Mutating a minibinder against a HigA family antidote protein

The target is a bacterial addiction module antidote protein of the HigA family.

Target sequence: MTHTHPGGTIKDACLDELGLNVTDGAKVLGVTRNTLSRIVNGHSGISADMAIRLEKAGWSNADMWLRLQAAYDLAQARLHEDEIHVERYELA

Starting binder: MKKKKKKRKRFKKRFFSNILKELEEIGETYMEVFEKKFKKGKGSIEDVIEDFADFFYQFYAILYDFLKWLKQ

Structure prediction before any mutation:
């Protein structure tokens, strides 16, 4: 495991720098502590709903967060691409 | 107040540094993907070019969105 997931950026760039713990951050974003905890620990990705909440809180914009999450997810999938078995669909 | 302006400036600077760090790590992941494919003898120049193009496009798009926010 060599890479920081995007949820860690929420913790490092937003929560820690503003002196907010996860409970405080969840209140700001209008979600449960467990919801935010799963994201900052990498157990869940940043959803479109969460990306908008981050934007409304003044923490970058929703597009940035969604692109970052997609880039991370695709990179991780590429590392394990050889374990994904799909044959090309052939038209008749 | 001067204290709030200085705090906001530091926040944006640290945020930018964190975004760059995350992007660097994603780039390192793509380098690992290339090395894995090459060692298995399955990598082609075309595949490497496509992976690099995908990364640079994502890198540009993420930074563009972030810089728009920094200018607010």
């Amino acid at each position: 495991m060599t890479h920081t997931h995007p949820g860690g950026t929420i913790k490092d760039a937003c929560l820690d720098e503003l002196g907010l713990n996860v409970t405080d951050g969840a209140k700001v974003l209008g979600v449960t502590r467990n919801t935010l905890s799963r994201i900052v620990n990498g157990h869940s990705g940043i959803s479109a709903d969460m990306a908008i909440r981050l934007e409304k809180a003044g923490w970058s914009n929703a597009d940035m967060w969604l692109r970052l999450q997609a880039a991370y997810d695709l990179a991780q999938a590429r590392l394990h691409e050889d374990e994904i078995h799909v044959e090309r669909y052939e038209l008749a | 107040m001067k204290k709030k302006k200085k705090k906001r400036k530091r926040f944006k600077k640290r945020f930018f540094s964190n975004i760059l760090k995350e992007l660097e790590e994603i780039g390192e992941t793509y380098m690992e993907v290339f090395e894995k494919k090459f060692k298995k003898g399955k990598g082609s120049i075309e595949d490497v070019i496509e992976d690099f193009a995908d990364f640079f496009y994502q890198f540009y798009a993420i930074l563009y969105d972030f810089l728009k926010w920094l200018k607010q």

All structures and effects on binding here are a prediction model's presumably reasonable guesses, not measurements.

What does F11L+L23D do to the starting binder, our first baseline? In the binder's first helix, F11 packs against target L18 and W59, while L23 only grazes target L68.

Result: This mutant is predicted to be very harmful. L11 merely brushes target A13, C14, E17 and L18, and D23 has no stable partner. Losing the aromatic contact with W59 may matter, as may placing a carboxylate near a leucine, but the two effects cannot be separated.

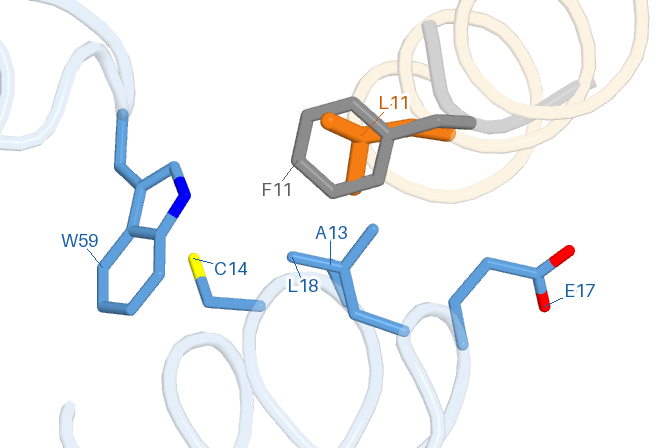
F11L with target A13, C14, E17, L18 and W59, showing the old side chain in gray, the new one in orange and the target in blue. Throughout, dashed lines are the polar contacts of just the one model drawn; a bond that most other predictions lack is treated as absent in the text.

How does F15M+N18H compare? Binder F15 sits against target A13, C14, W59, S60 and W65, and binder N18 lies on target D12 and A13.

Result: The pair is predicted to be harmless, but brings no gain, so the baseline stays. M15 retains target A13, W59 and S60, while H18 adds a hydrogen bond to target E17. Methionine may be long and hydrophobic enough to stand in for the ring.

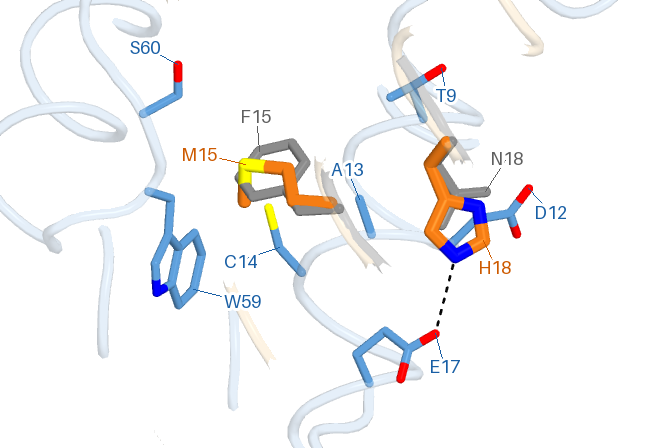
F15M and N18H with target D12, A13, C14, E17, W59 and S60.

What about two tyrosines, R14Y+E22Y? Binder R14 forms a salt bridge with target E17, and binder E22 packs on target T4 and L68.

Result: The change is predicted to be harmful. Y14 touches E17 but cannot pair with its charge. Y22 adds target P6 and hydrogen bonds to the backbone of target L68 and Y72, yet binder I26 loses target A71 and Y72. The lost salt bridge or crowding by the new ring could be responsible.

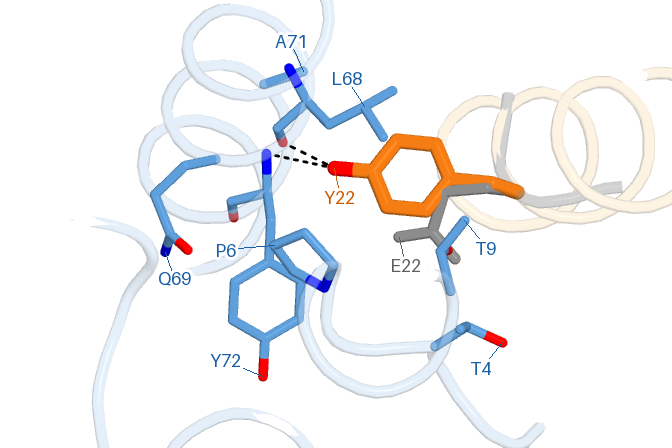
E22Y with target T4, P6, L68, A71 and Y72.

What follows from F15A+I26L? Binder F15 fills the patch around target C14 and W65, and I26, further along the same helix, rests on target A71 and Y72.

Result: Together they are predicted to be very harmful. A15 barely reaches target A13, and L26 keeps A71 but loses Y72. Both sites give up hydrophobic packing, which new hydrogen bonds from binder N18 and E22 apparently cannot replace.

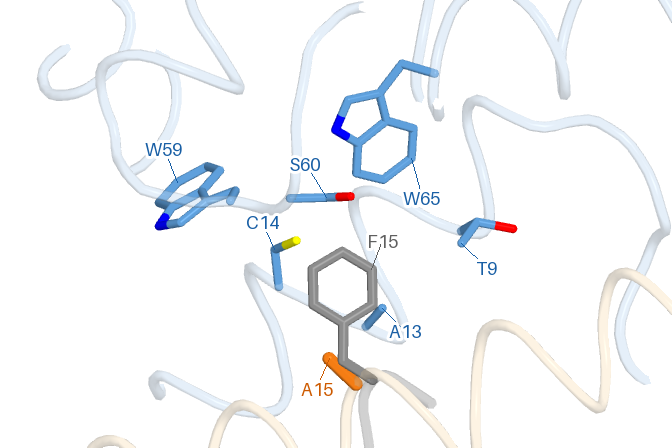
F15A with target A13, C14, W59, S60 and W65.

How does F11V+E22L fare? Binder F11 contacts target L18 and W59, and binder E22 contacts target T4 and L68.

Result: This combination is predicted to be harmful. L22 keeps its neighbors and adds target P6, while V11 packs on target E17 and L18 but falls short of W59. Both smaller replacements for F11 have lost that tryptophan, suggesting the ring's reach matters, though neither was tested alone.

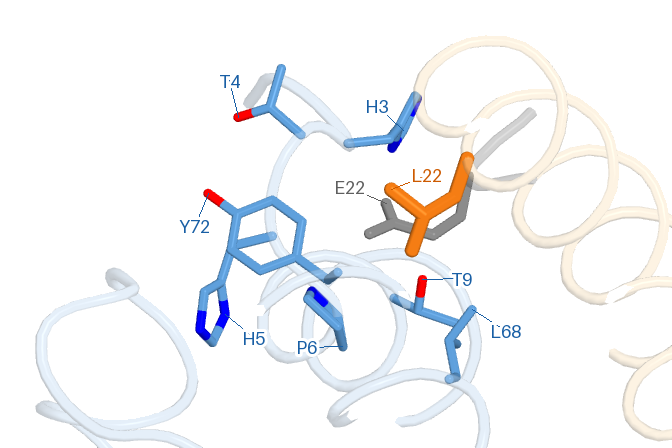
E22L with target T4, P6, L68 and Y72.

What happens with two serines, E25S+D65S? Binder E25 hydrogen bonds to target T4. In the second helix, binder D65 has a backbone hydrogen bond with target N61, packs on M64 and forms a salt bridge with R67, but also lies against the negatively charged D63.

Result: The mutant is predicted to be helpful and becomes the baseline. S25 still hydrogen bonds to T4. S65 keeps N61 and M64, gives up the salt bridge, and hydrogen bonds to D63. Turning a repulsion into a hydrogen bond is a plausible explanation, although E25S may contribute.

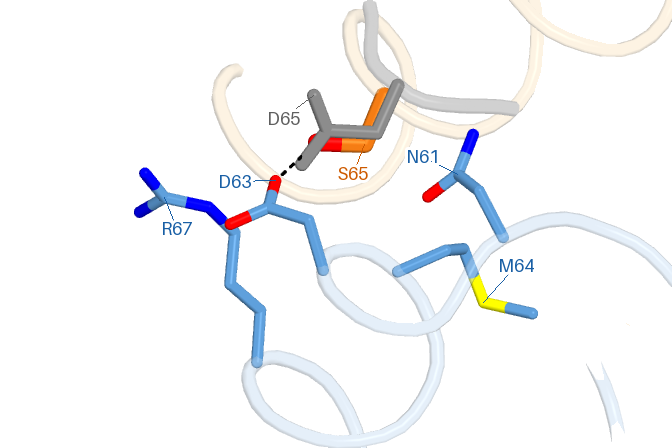
D65S with target N61, D63, M64 and R67.

What is the effect of E22V+I62V? Binder E22 now touches target T4, H5, P6 and L68, with a hydrogen bond to the H5 backbone. Binder I62, in the second helix, packs on target M64, R67 and L68.

Result: The prediction is that these are harmless, and the baseline stands. V22 holds T4 and L68, and V62 retains all of isoleucine's partners. The bond to H5 seems dispensable.

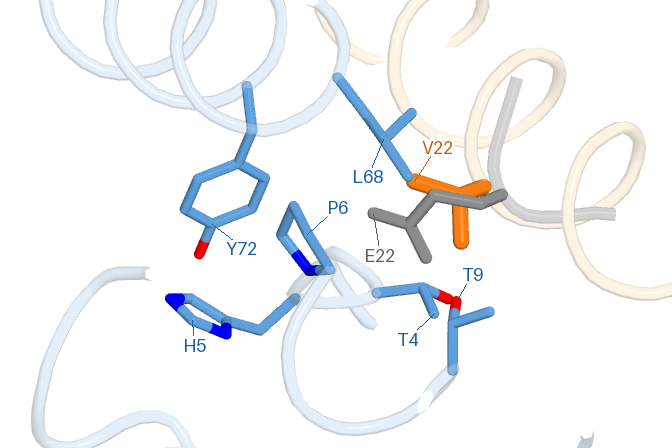
E22V with target T4, H5, P6 and L68.

What does N18S+W69F do? Binder N18 lies on target D12 and A13, while binder W69, near the end of the second helix, covers the target loop of G58, W59 and S60.

Result: Again the mutations are predicted to be harmless, with no advantage. S18 hydrogen bonds to target T9 and D12, and F69 touches only S60. Either the larger ring adds little, or the new polar contacts make up for it.

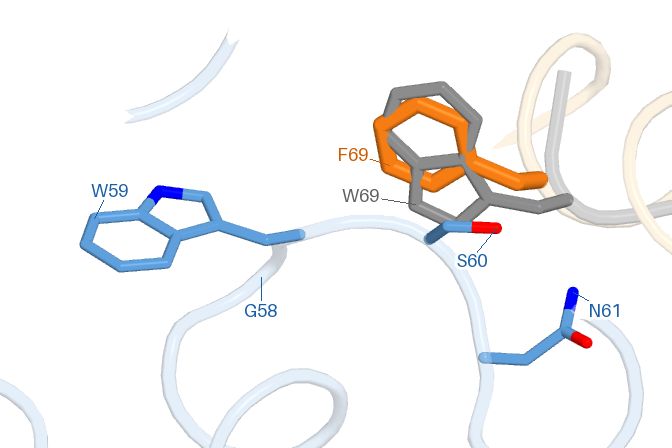
W69F with target G58, W59, S60 and N61.

How about N18I+S65N? Binder N18 contacts target D12 and A13, and binder S65 hydrogen bonds to target N61 and D63 while packing on M64.

Result: This mutant is predicted to be harmless and leaves the baseline in place. I18 has the same neighbors as asparagine. N65 keeps N61 and M64 and touches D63 without a hydrogen bond. Avoiding a negative charge here may therefore matter more than making that bond.

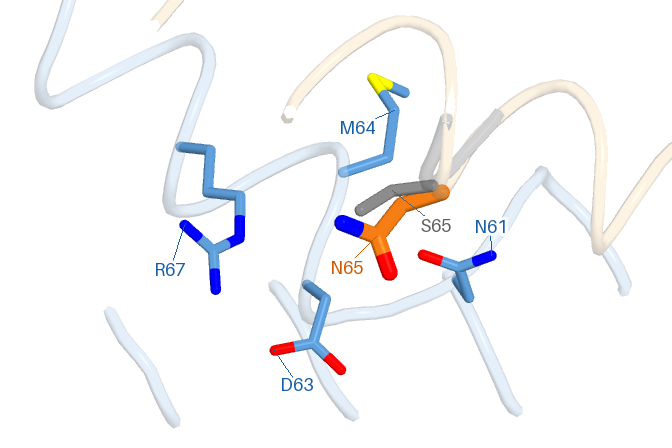
S65N with target N61, D63, M64 and R67.

What comes of N18Y+E28Q? Binder N18 rests on target D12 and A13, whereas E28, also in the first helix, has no lasting target contact.

Result: Neither gain nor loss appears, so the pair is predicted to be harmless. Y18 adds packing and a hydrogen bond with target E17, and Q28 stays free. Position 18 appears to accept very different side chains without rewarding extra contacts.

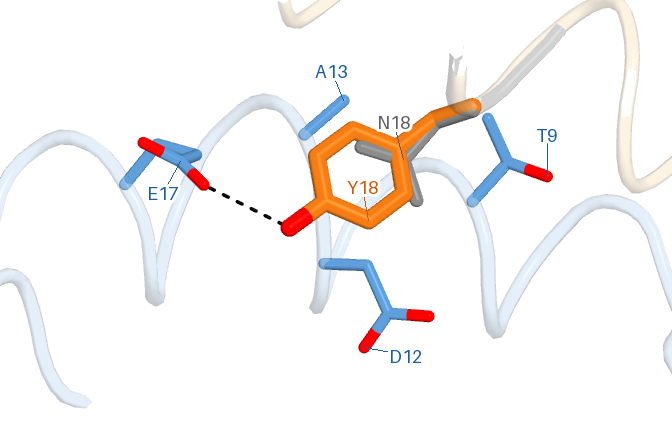
N18Y with target T9, D12, A13 and E17.

What does E32W+S65I change? Binder E32 packs on target L79, and binder S65 sits among target N61, D63 and M64.

Result: The mutant is predicted to be very harmful. It cannot be placed on the target with confidence, so there are no new contacts to interpret. A branched hydrophobic side chain may suit the polar surroundings of position 65 poorly, but the bulky tryptophan could equally be responsible.

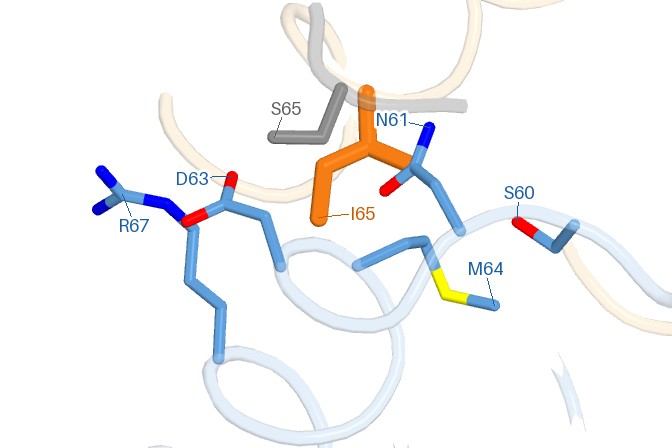
S65I laid onto the baseline's pose, with target S60, N61, D63, M64 and R67.

Where does E22V+E24R lead? Binder E22 lies between target L68 and the loop around T4 and H5, while binder E24 has no steady partner.

Result: Both together are predicted to be harmless, and the baseline is kept. V22 packs on target P6 and L68. R24 finds no partner either, which probably explains why reversing its charge matters little.

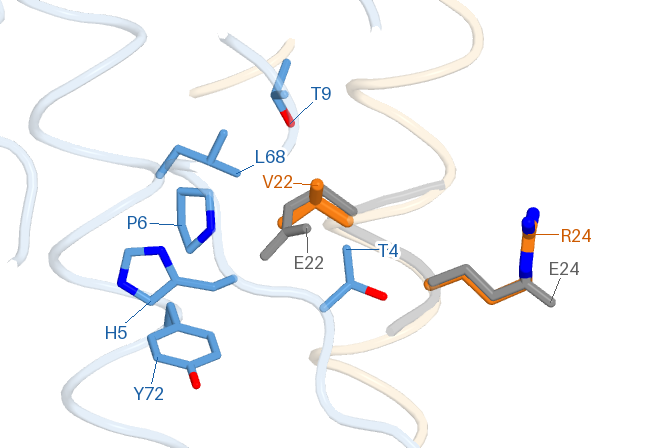
E22V and E24R with target T4, H5, P6 and L68.

How does I26M+E28Q perform? Binder I26 packs on target A71 and Y72, and binder E28 makes no regular contact.

Result: The outcome is predicted to be harmful. M26 keeps both partners and adds target L68, while Q28 remains free. Since E28Q was tolerated alongside N18Y, I26M is the likelier cause. Its contacts do not explain the loss, though flexible methionine may fit less snugly than branched isoleucine.

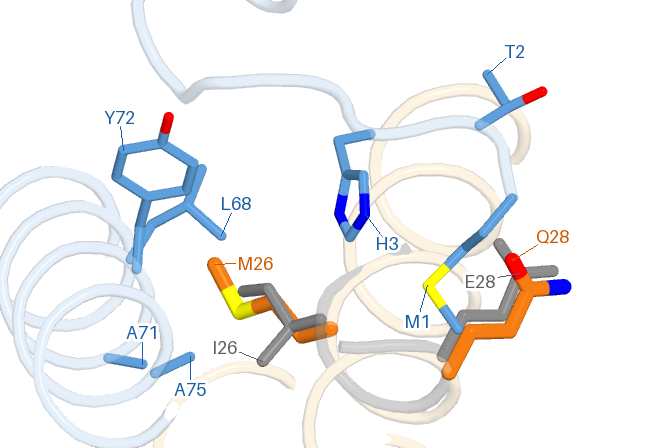
I26M and E28Q with target T2, H3, L68, A71 and Y72.

What happens with L23K+F66L? Binder L23 just brushes target L68, and binder F66, in the second helix, packs on target S60 and M64.

Result: This pair is predicted to be helpful and is carried forward as the baseline. K23 makes no steady contact, and L66 keeps only M64. Elsewhere, binder F59 gains target L68, binder F11 gains target C14, and binder K36 forms a salt bridge with target D82, although binder F15 loses target W59. The helices may settle differently, but neither mutation can be credited alone.

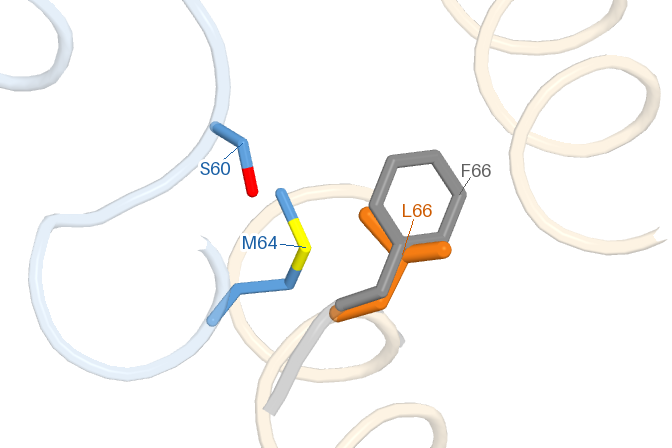
F66L with target S60 and M64.

What does F15M+A61G do? Binder F15 now packs on target A13, C14, S60, M64 and W65, and binder A61, in the second helix, touches target R67.

Result: The substitutions are predicted to be harmless, without displacing the baseline. M15 holds A13 and W65, and G61 scarcely meets R67. Methionine again seems an adequate filler, and alanine's methyl group appears to add little.

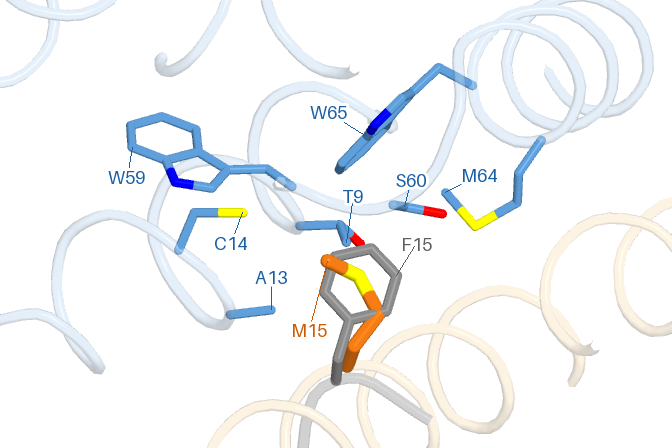
F15M with target A13, C14, S60, M64 and W65.

And F15M+I26V? Binder F15 occupies the same patch around target A13 and W65, while binder I26 lies against target A71 and Y72.

Result: This mutant is predicted to be very harmful. M15 makes the same contacts as in the previous mutant, but V26 only grazes target A71, Y72 and A75, and binder F59 loses target L68. With F15M tolerated twice, suspicion falls on I26V. All three replacements of I26 have accompanied losses, suggesting that both its length and its shape matter.

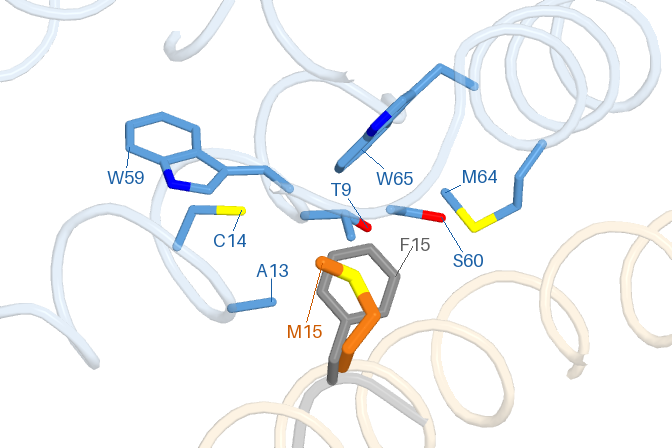
F15M with target A13, C14, W59, S60, M64 and W65.

What is the effect of E22V+G27A? Binder E22 packs on target T4 and L68, and G27, in the same helix, has no stable target contact.

Result: The pair is predicted to be harmless, so the baseline stays. V22 retains L68, and A27 stays clear of the target. Alanine generally favors helices more than glycine does, but no benefit shows here.

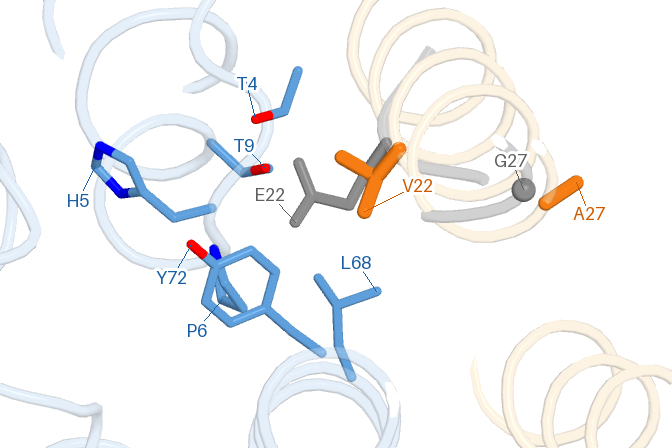
E22V and G27A with target T4, P6, L68 and Y72.

How does E22V+I62V behave on the current baseline? Binder E22 touches target T4 and L68, and binder I62 touches target M64, R67 and L68.

Result: As before, it is predicted to be harmless and is not adopted. Both valines keep these partners, and binder K68 gains a salt bridge with target D63. Shortening isoleucine seems easier to accommodate at position 62 than at 26.

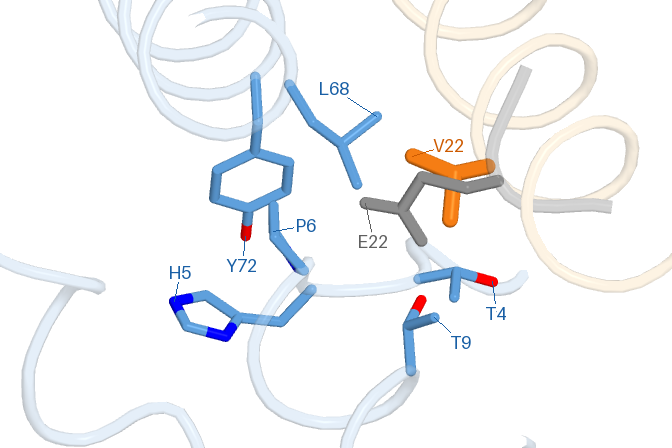
E22V with target T4, P6, L68 and Y72.

The best design overall is the starting binder with L23K+E25S+D65S+F66L. It is predicted to bind better than the start, with a confidently modelled interface.

Final binder: MKKKKKKRKRFKKRFFSNILKEKESIGETYMEVFEKKFKKGKGSIEDVIEDFADFFYQFYAILYSLLKWLKQ

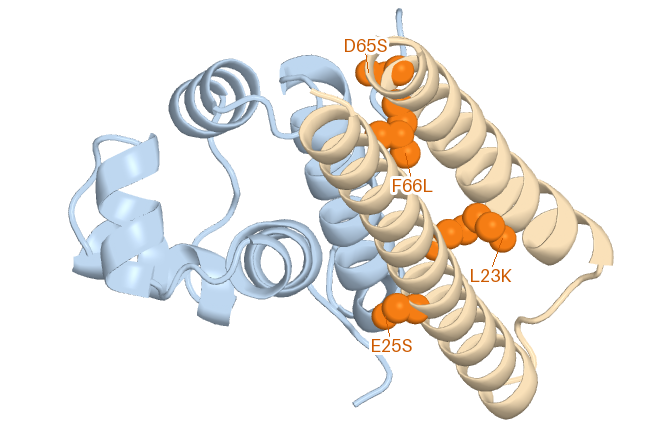
The final complex, with the target in pale blue, the binder in pale orange and the side chains that differ from the start as orange spheres.

The predictions favor hydrophobic anchors along the binder's first helix: phenylalanine at 11 against target L18 and W59, phenylalanine or methionine at 15 against target A13 and W65, and isoleucine at 26 against target A71 and Y72. In the second helix, they favor isoleucine or valine at 62 and leucine at 66 on target M64, with a small, uncharged polar residue at 65 beside target D63. The best design also has serine at 25 by target T4 and lysine at 23. Binder R14 pairs with target E17, and the untested binder K36, K37 and K40 pair with target E81 and D82.

Binder positions 18, 24, 27, 28 and 61 look tolerant, and 22 accepts valine. The predictions argue against replacing I26, shrinking F11, cutting F15 to alanine, or placing a negative charge at 65. Aspartate at 23, tyrosine at 14 or 22, leucine at 22, tryptophan at 32 and isoleucine at 65 also deserve caution. Because every mutation came with a partner, these preferences remain inferences.